The target is a helix-turn-helix transcriptional regulator from Xanthomonas.

Target sequence: MDIGVRLMQARRNAGFTLRELAALLGVAHSTLGHWENNRSVPNARHLLKIAELTGVDAYVLLTGKPSKLNQTDSDSLPLPVGKRMA

Starting minibinder: SLTKDDLVEALKNGDEETVRAFIKQYGPGSPPMRAALKALVREDKDNPDAIRKAADLYIKVIREMNQ

Computed backbone of the complex, before any changes:
């Protein structure tokens, strides 16, 4: 469960308040709060936007596993985050 | 030299070229980019549709650069 905790950590590590990230996503801050508390699950469109706005790999958000950018596809995977970016 | 205020203005005005230049210089999801997004929210706090549209432009440019 987990995905909610990962969403909260991504948001906090990016330095966004709940209100700031919700505004950027175009959702009510209570909706984002429900996602972070595992009361509901964001759809894939919102999950990708969160990854793009926070700089976290969508694979990491979805799975909880470490990023594997060097090992997934050397040149063609387009996610700006999730490169682990190391 | 491009500043945080330049990025905020580019996002509000639809200036994709400037947004792209910032992403090339600092990297997507980087601290300067996130600081600009926070400033955008603060400047347009009474206009949520404008905030969402500007954030969607940022995302659009990231996705285009990754294609």
């Amino acid at each position: 469960m987990d995905i909610g905790v990962r969403l909260m950590q991504a948001r906090r590590n990016a330095g966004f308040t709940l209100r700031e990230l919700a505004a950027l996503l175009g959702v009510a801050h209570s909706t984002l709060g429900h996602w972070e508390n595992n009361r509901s699950v964001p759809n894939a469109r919102h999950l990708l936007k969160i990854a793009e706005l926070t700089g976290v790999d969508a694979y990491v958000l979805l799975t909880g596993k470490p990023s594997k950018l060097n090992q997934t596809d050397s040149d063609s995977l387009p996610l700006p985050v999730g490169k682990r970016m190391a | 030299s491009l500043t945080k205020d330049d990025l905020v203005e580019a996002l509000k005005n639809g200036d994709e070229e400037t947004v792209r230049a910032f992403i090339k210089q600092y990297g997507p999801g980087s601290p300067p980019m996130r600081a600009a997004l926070k400033a955008l929210v603060r400047e347009d706090k009474d206009n949520p549709d404008a905030i969402r549209k500007a954030a969607d432009l940022y995302i659009k440019v990231i996705r285009e650069m990754n294609q």

All structures and binding outcomes here are computed predictions, and none has been measured.

Problem: Binder Leu37, in helix 3, rests against target Phe16 and Leu24, while binder Leu40 grazes the same leucine. Evaluate L37A with L40V: is the predicted binder better, worse or equivalent?

Solution: Much worse, so the starting design remains the reference. Ala37 keeps both partners, but Val40 has no steady contact and the binder shifts. The smaller side chains probably underfill this hydrophobic patch.

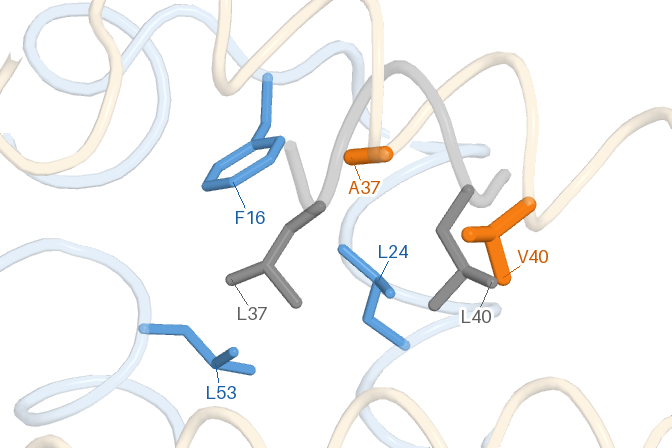
L37A and L40V near target Phe16, Leu24 and Leu53, with old side chains gray, new ones orange and target residues blue. Only one of the repeated predictions is pictured each time, with dashes for its possible hydrogen bonds; the discussion ignores those that don't recur across predictions.

Problem: Binder Lys38 hydrogen-bonds to the target's Gly15 backbone, lies against Phe16 and forms a salt bridge with Glu20. Binder Ile51 touches target Ala23 and Leu24. Imagine a variant with K38Y and I51M. How would its predicted affinity compare?

Solution: Far lower than the reference. No reliable bound arrangement emerges. Losing lysine's charge may matter, though either swap could be responsible.

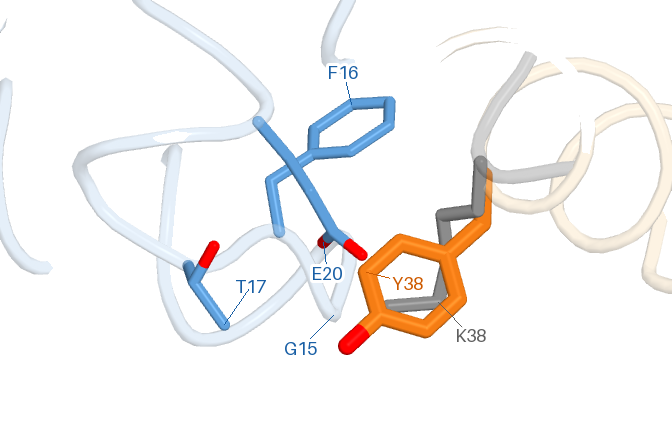
K38Y overlaid on the reference pose, near target Gly15, Phe16 and Glu20.

Problem: Binder Lys38 pairs with target Glu20, and binder Val41 touches target Glu20, Ala23 and Leu24. What's the likely effect of K38R with V41I?

Solution: A large predicted loss in binding. Arg38 bonds to the target's Ala14 and Gly15 backbones but lacks the salt bridge, and Ile41 loses target Ala23. Keeping a charge need not preserve its pairing.

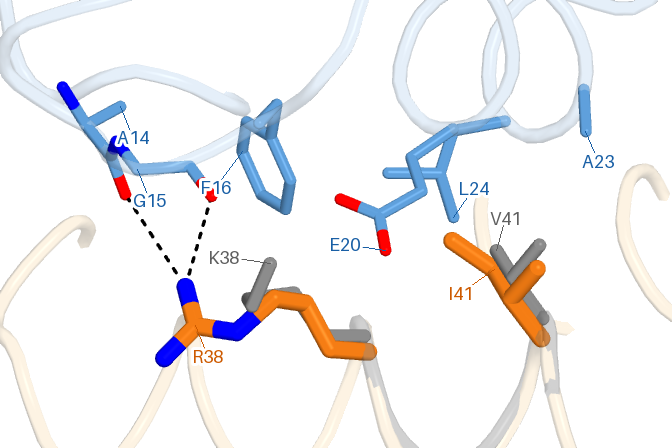
K38R and V41I among target Ala14, Gly15, Phe16, Glu20, Ala23 and Leu24.

Problem: Binder Asn13 has no steady target contact, while Lys38 bridges to target Glu20. Evaluate N13S with K38R: better, worse or equivalent?

Solution: A worse binder, by prediction. Ser13 also makes no lasting contact. Arg38 bonds to the target's Ala14 backbone instead of Gly15 and loses the salt bridge, making it the likelier cause.

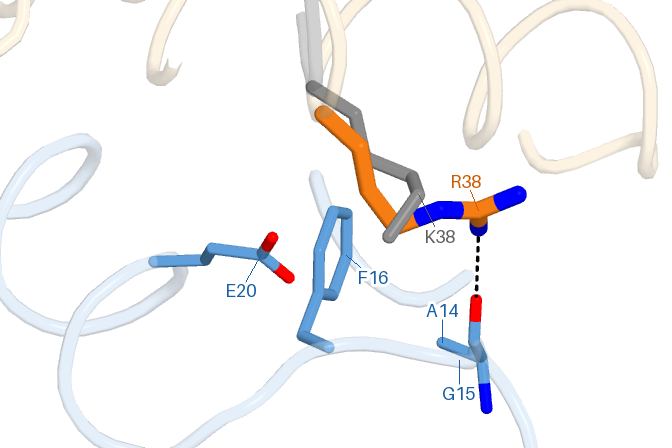
K38R beside target Ala14, Gly15, Phe16 and Glu20.

Problem: Imagine P28V, in a binder loop without steady target contact, together with K38E, replacing the partner of target Glu20. How would predicted affinity compare?

Solution: Much lower than the reference, with no dependable placement on the target. Repulsion between the two glutamates is plausible, although the loop swap may contribute.

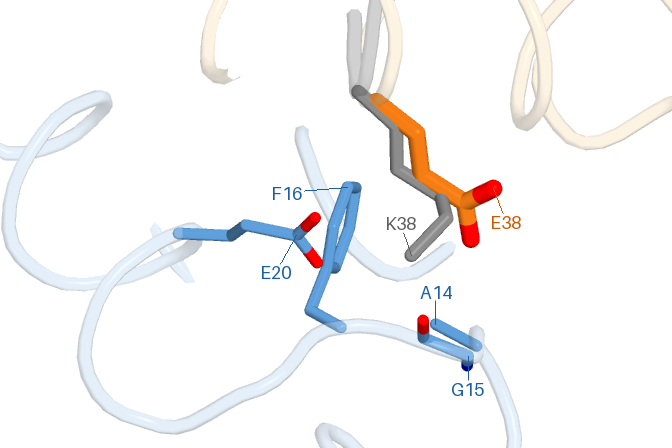
K38E overlaid on the reference pose, near target Phe16 and Glu20.

Problem: Binder Gly29, in a loop, grazes target Glu52, Thr54 and Gly55. Binder Ile62, in helix 4, just reaches that glutamate. What's the likely effect of G29N with I62A?

Solution: A predicted gain in binding, and this variant becomes the reference. Asn29 hydrogen-bonds to the target's Glu52 and Leu53 backbones and touches Gly55, while Ala62 settles against Glu52. Binder Arg34 moves its backbone bond from target Ala14 to Thr54 and leaves Phe16, and binder Arg63 loses its salt bridge to target Glu52. The new amide may anchor the loop while alanine allows a closer approach, but neither swap is tested alone.

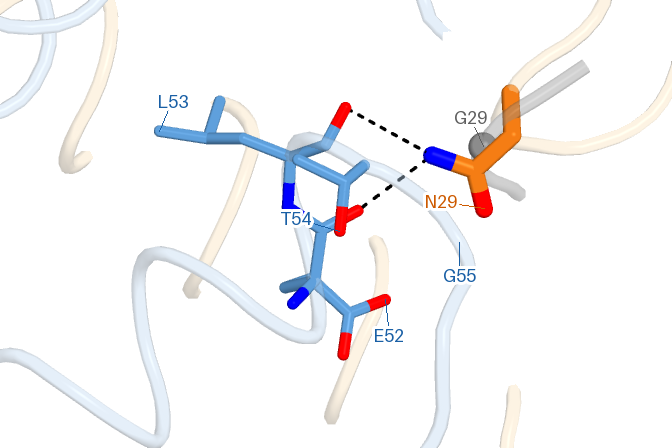
G29N beside target Glu52, Leu53, Thr54 and Gly55.

Problem: In the binder, Lys24 has no steady target contact, Val41 meets target Glu20, Ala23 and Leu24, and Arg52 leans on target Gly26. Evaluate K24R, V41A and R52A together: better, worse or equivalent?

Solution: A better predicted binder, so all three swaps join the reference. Arg24 stays out of contact, Ala41 keeps target Glu20 and Leu24, and Ala52 only skims the surface. Binder Leu40 now meets target Leu24 in place of binder Leu37 and Ile51. Less bulk may let the helices seat more comfortably.

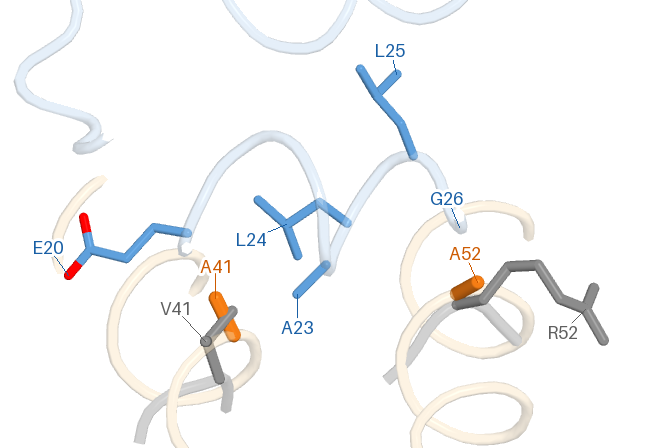
V41A and R52A near target Glu20 and Ala23 through Gly26.

Problem: Binder Lys38, Leu40 and Ile51 contact target Glu20, Leu24 and Ala23, respectively. Imagine a variant with K38R, L40F and I51V. How would its predicted affinity compare?

Solution: Far lower. Arg38 retains the salt bridge here and Val51 touches target Ala23 and Leu24, but Phe40 makes no steady contact and binder Leu37 leaves target Phe16. Disturbed hydrophobic packing may be the cost.

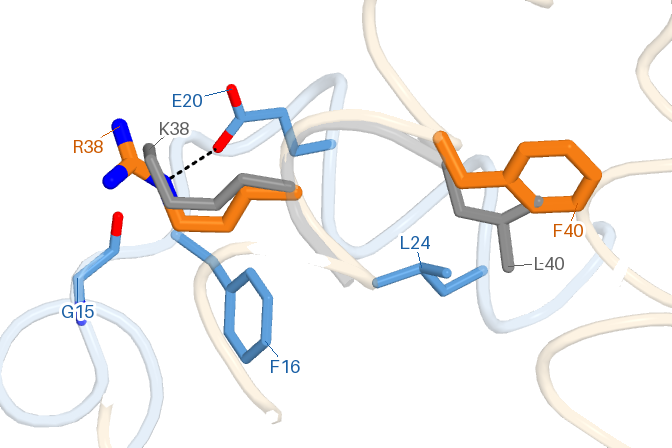
K38R and L40F near target Gly15, Phe16, Glu20 and Leu24.

Problem: Binder Arg34 touches target Ala14 and bonds to the Thr54 backbone. Binder Ile51 and Tyr58 rest on target Ala23 and Leu53, respectively. What's the likely effect of R34L, I51V and Y58F?

Solution: A large loss in predicted binding, with no trustworthy docking. Leucine cannot supply arginine's hydrogen bond, but the three effects cannot be separated here.

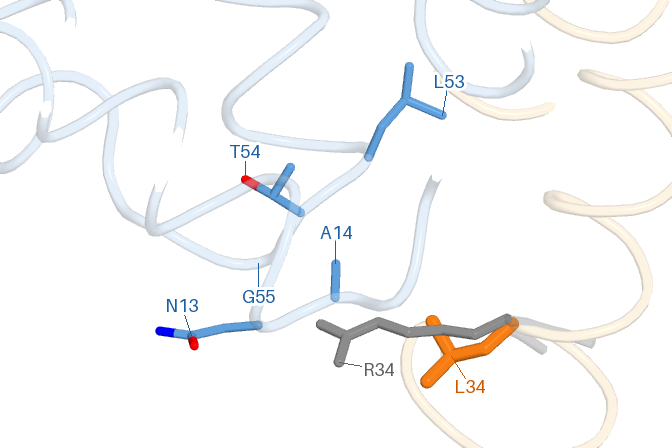
R34L overlaid on the reference pose, near target Ala14, Leu53 and Thr54.

Problem: Evaluate just I51V and Y58F, at the binder's contacts with target Ala23 and Leu53: better, worse or equivalent?

Solution: Much worse in the prediction, even with binder Arg34 intact. The binder shifts, leaving Val51 brushing target Arg45 and Phe58 brushing target Ala58. The missing methyl, hydroxyl or both may help position helix 4.

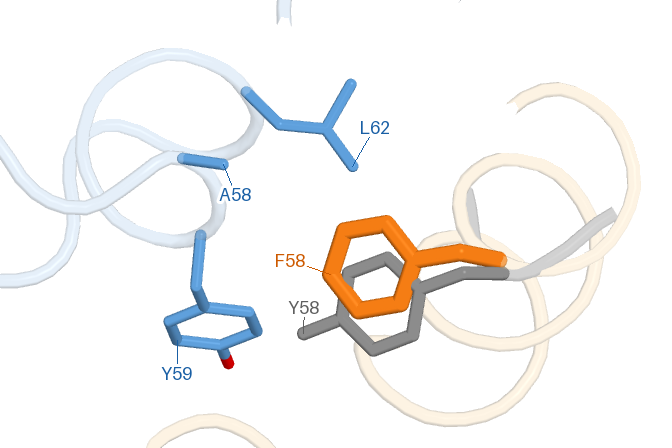
Y58F near target Ala58, Tyr59 and Leu62, with the old binder overlaid on the new pose.

Problem: Binder Pro28 lacks a steady partner, whereas Arg34 bonds to target Thr54 and Lys38 to target Gly15 and Glu20. Imagine P28A, R34L and K38R together. How would predicted affinity compare?

Solution: Much lower than the reference. The binder shifts, with Leu34 against target Ala14 and Phe16, Arg38 against Phe16 alone, and Ala28 unengaged. Nonpolar contact apparently cannot replace the lost polar bonds.

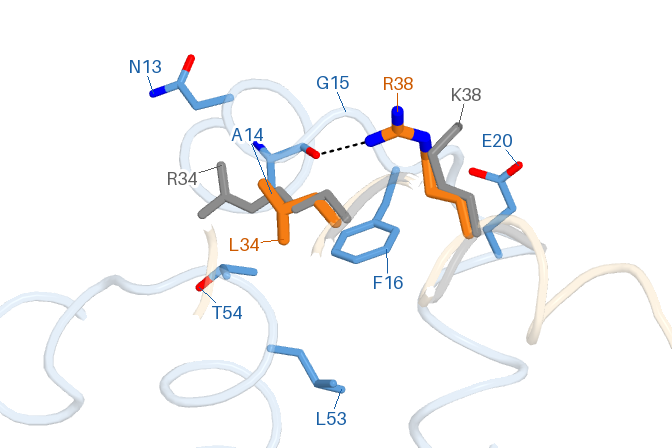
R34L and K38R near target Ala14, Phe16, Glu20 and Thr54.

Problem: Binder Arg34 and Lys38 hold target Thr54 and Glu20, and binder Ala52 skims target Ala23 through Gly26. What's the likely effect of R34I, K38R and A52E?

Solution: A large predicted loss. The binder docks differently, with Ile34 on target Asp57, Arg38 on target Glu52, and its own Glu52 forming a salt bridge with target Arg45. These new contacts seem poor compensation for the original fit.

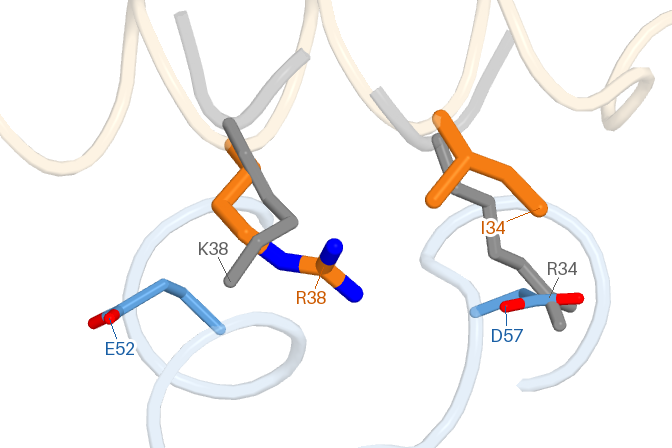
R34I and K38R near target Glu52 and Asp57, with the old binder overlaid on the new pose.

Problem: In the reference, binder Asn29 and Arg63 bond to the backbones of target Gly55 and Leu48, and binder Asp56 forms a salt bridge with target Lys49. Evaluate N29Q, D56W and R63K: better, worse or equivalent?

Solution: Predicted to be much worse. Gln29 bonds to the target's Glu52 backbone, Lys63 touches that glutamate, and Trp56 lies against target Lys49. Losing the charge pair is one plausible cause, alongside the altered backbone bonds.

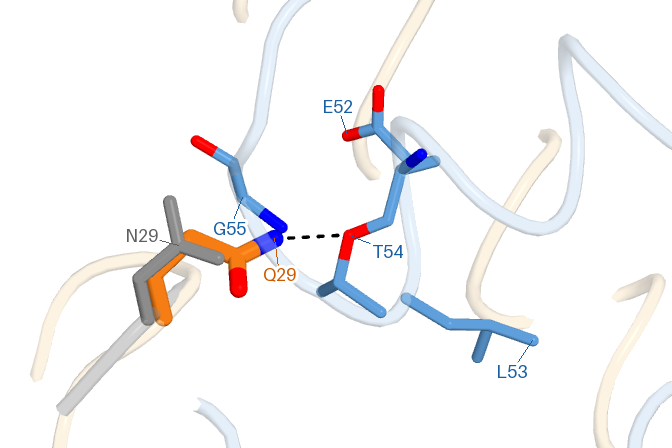
N29Q beside target Glu52 through Gly55.

Problem: Binder Ala41 touches target Glu20 and Leu24, binder Ala55 shares that leucine, and Asp44 sits in a binder loop without steady contact. Imagine A41L, D44L and A55E together. How would predicted affinity compare?

Solution: Far lower, and no convincing complex emerges. Larger side chains may crowd target Leu24, and glutamate would bring charge against a hydrophobic surface.

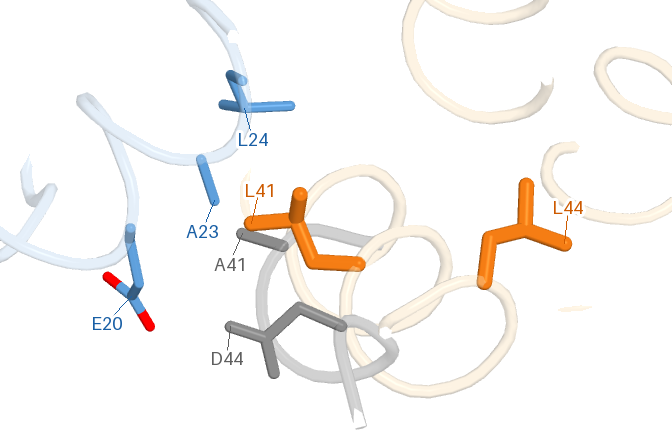
A41L and D44L with target Glu20, Ala23 and Leu24.

Problem: Binder Lys38 pairs with target Glu20, and binder Leu40 covers target Leu24. What's the likely effect of K38R with L40F?

Solution: A large drop in predicted binding. Arg38 bonds to the target's Ala14 backbone but loses Glu20, Phe40 finds no steady partner, and binder Arg34 releases target Thr54. The larger residues probably fit helix 3 poorly to this surface.

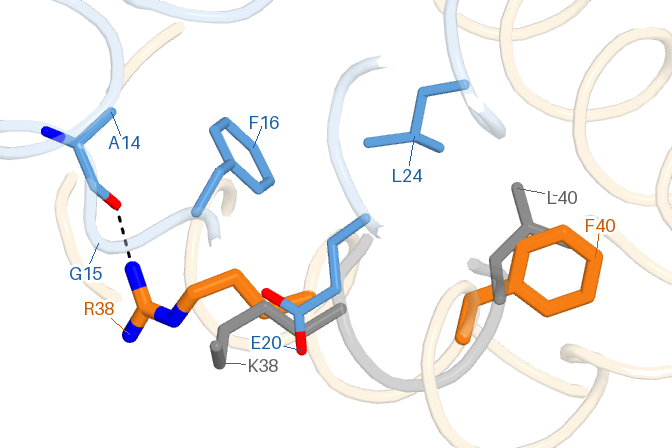
K38R and L40F near target Ala14, Phe16, Glu20 and Leu24.

Problem: Binder Asn29 and Arg63 hydrogen-bond to the target backbone at Gly55 and Leu48. Evaluate N29G with R63E: better, worse or equivalent?

Solution: A much worse predicted binder. Gly29 loses steady contact, Glu63 only grazes target Glu52, and binder Arg34 loses its bond to target Thr54. Missing hydrogen bonds and repulsion between glutamates could both contribute.

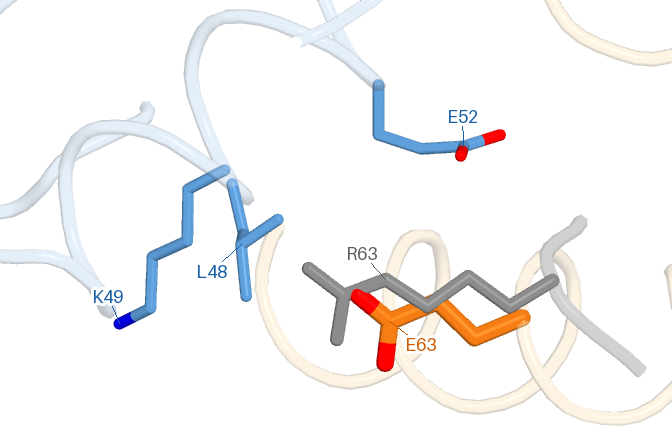
R63E beside target Leu48, Lys49 and Glu52.

Problem: Binder Leu37 meets target Phe16, Ala41 meets target Glu20 and Leu24, and Ala52 skims target Ala23 through Gly26. Imagine L37F, A41G and A52T together. How would predicted affinity compare?

Solution: Much lower than the reference. With no reliable pose, contacts cannot explain the result, though glycine may loosen helix 3 and the larger residues may crowd the interface.

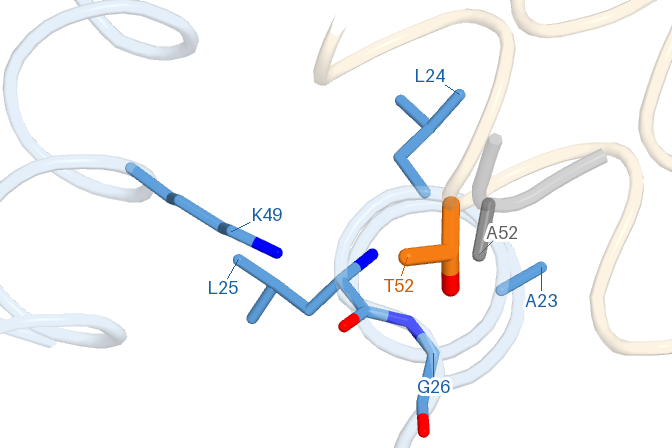
A52T overlaid on the reference pose, near target Ala23 through Gly26 and Lys49.

Problem: Binder Ala41 and Ala55 both rest on target Leu24, with Ala41 also touching target Glu20. What's the likely effect of A41T with A55P?

Solution: A large predicted loss. Both positions keep their partners and Thr41 adds target Ala23, but binder Asn29 loses its bond to target Gly55 and binder Leu40 leaves target Leu24. Proline may distort helix 4, although threonine could share the blame.

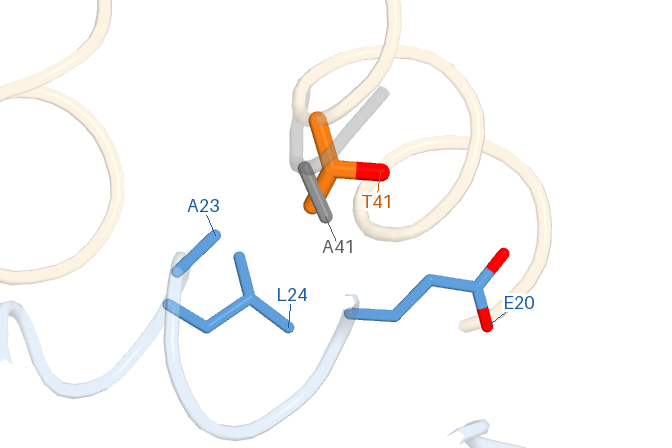
A41T beside target Glu20, Ala23 and Leu24.

The best design carries K24R, G29N, V41A, R52A and I62A. It has a confidently modelled interface and is predicted to bind far better than the start.

Final sequence: SLTKDDLVEALKNGDEETVRAFIRQYGPNSPPMRAALKALAREDKDNPDAIAKAADLYIKVAREMNQ

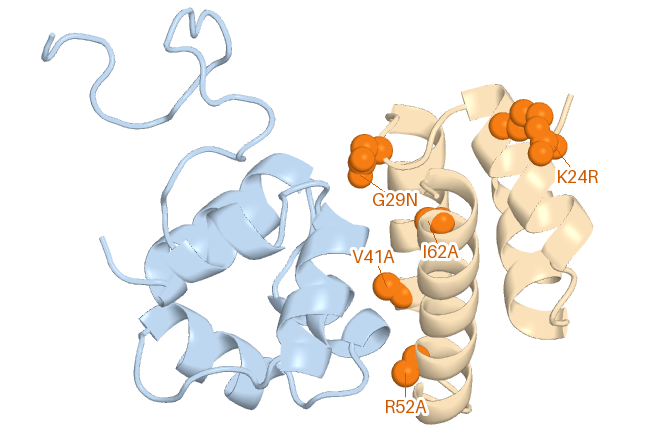
The final complex, with the target pale blue, the binder pale orange and side chains that differ from the start as orange spheres.

The predictions favor a closely fitted hydrophobic center: binder Leu37 on target Phe16, Leu40 on target Leu24, Ile51 on target Ala23, and Tyr58 and Ile59 on target Leu53. They also favor alanine at binder positions 41, 52, 55 and 62. Around this center, the preferred side chains are polar. Binder Asn29, Arg34 and Arg63 bond to the target backbone, binder Asp56 pairs with target Lys49, and binder Lys38 engages both target Gly15 and Glu20.

The predictions disfavor replacing binder Lys38, even with arginine, and putting a nonpolar residue at binder position 34, phenylalanine at 40, or glutamate or proline at 55. Even the modest pair I51V and Y58F is costly. Because every variant combines swaps, these preferences are firmer for the combinations than for any single residue.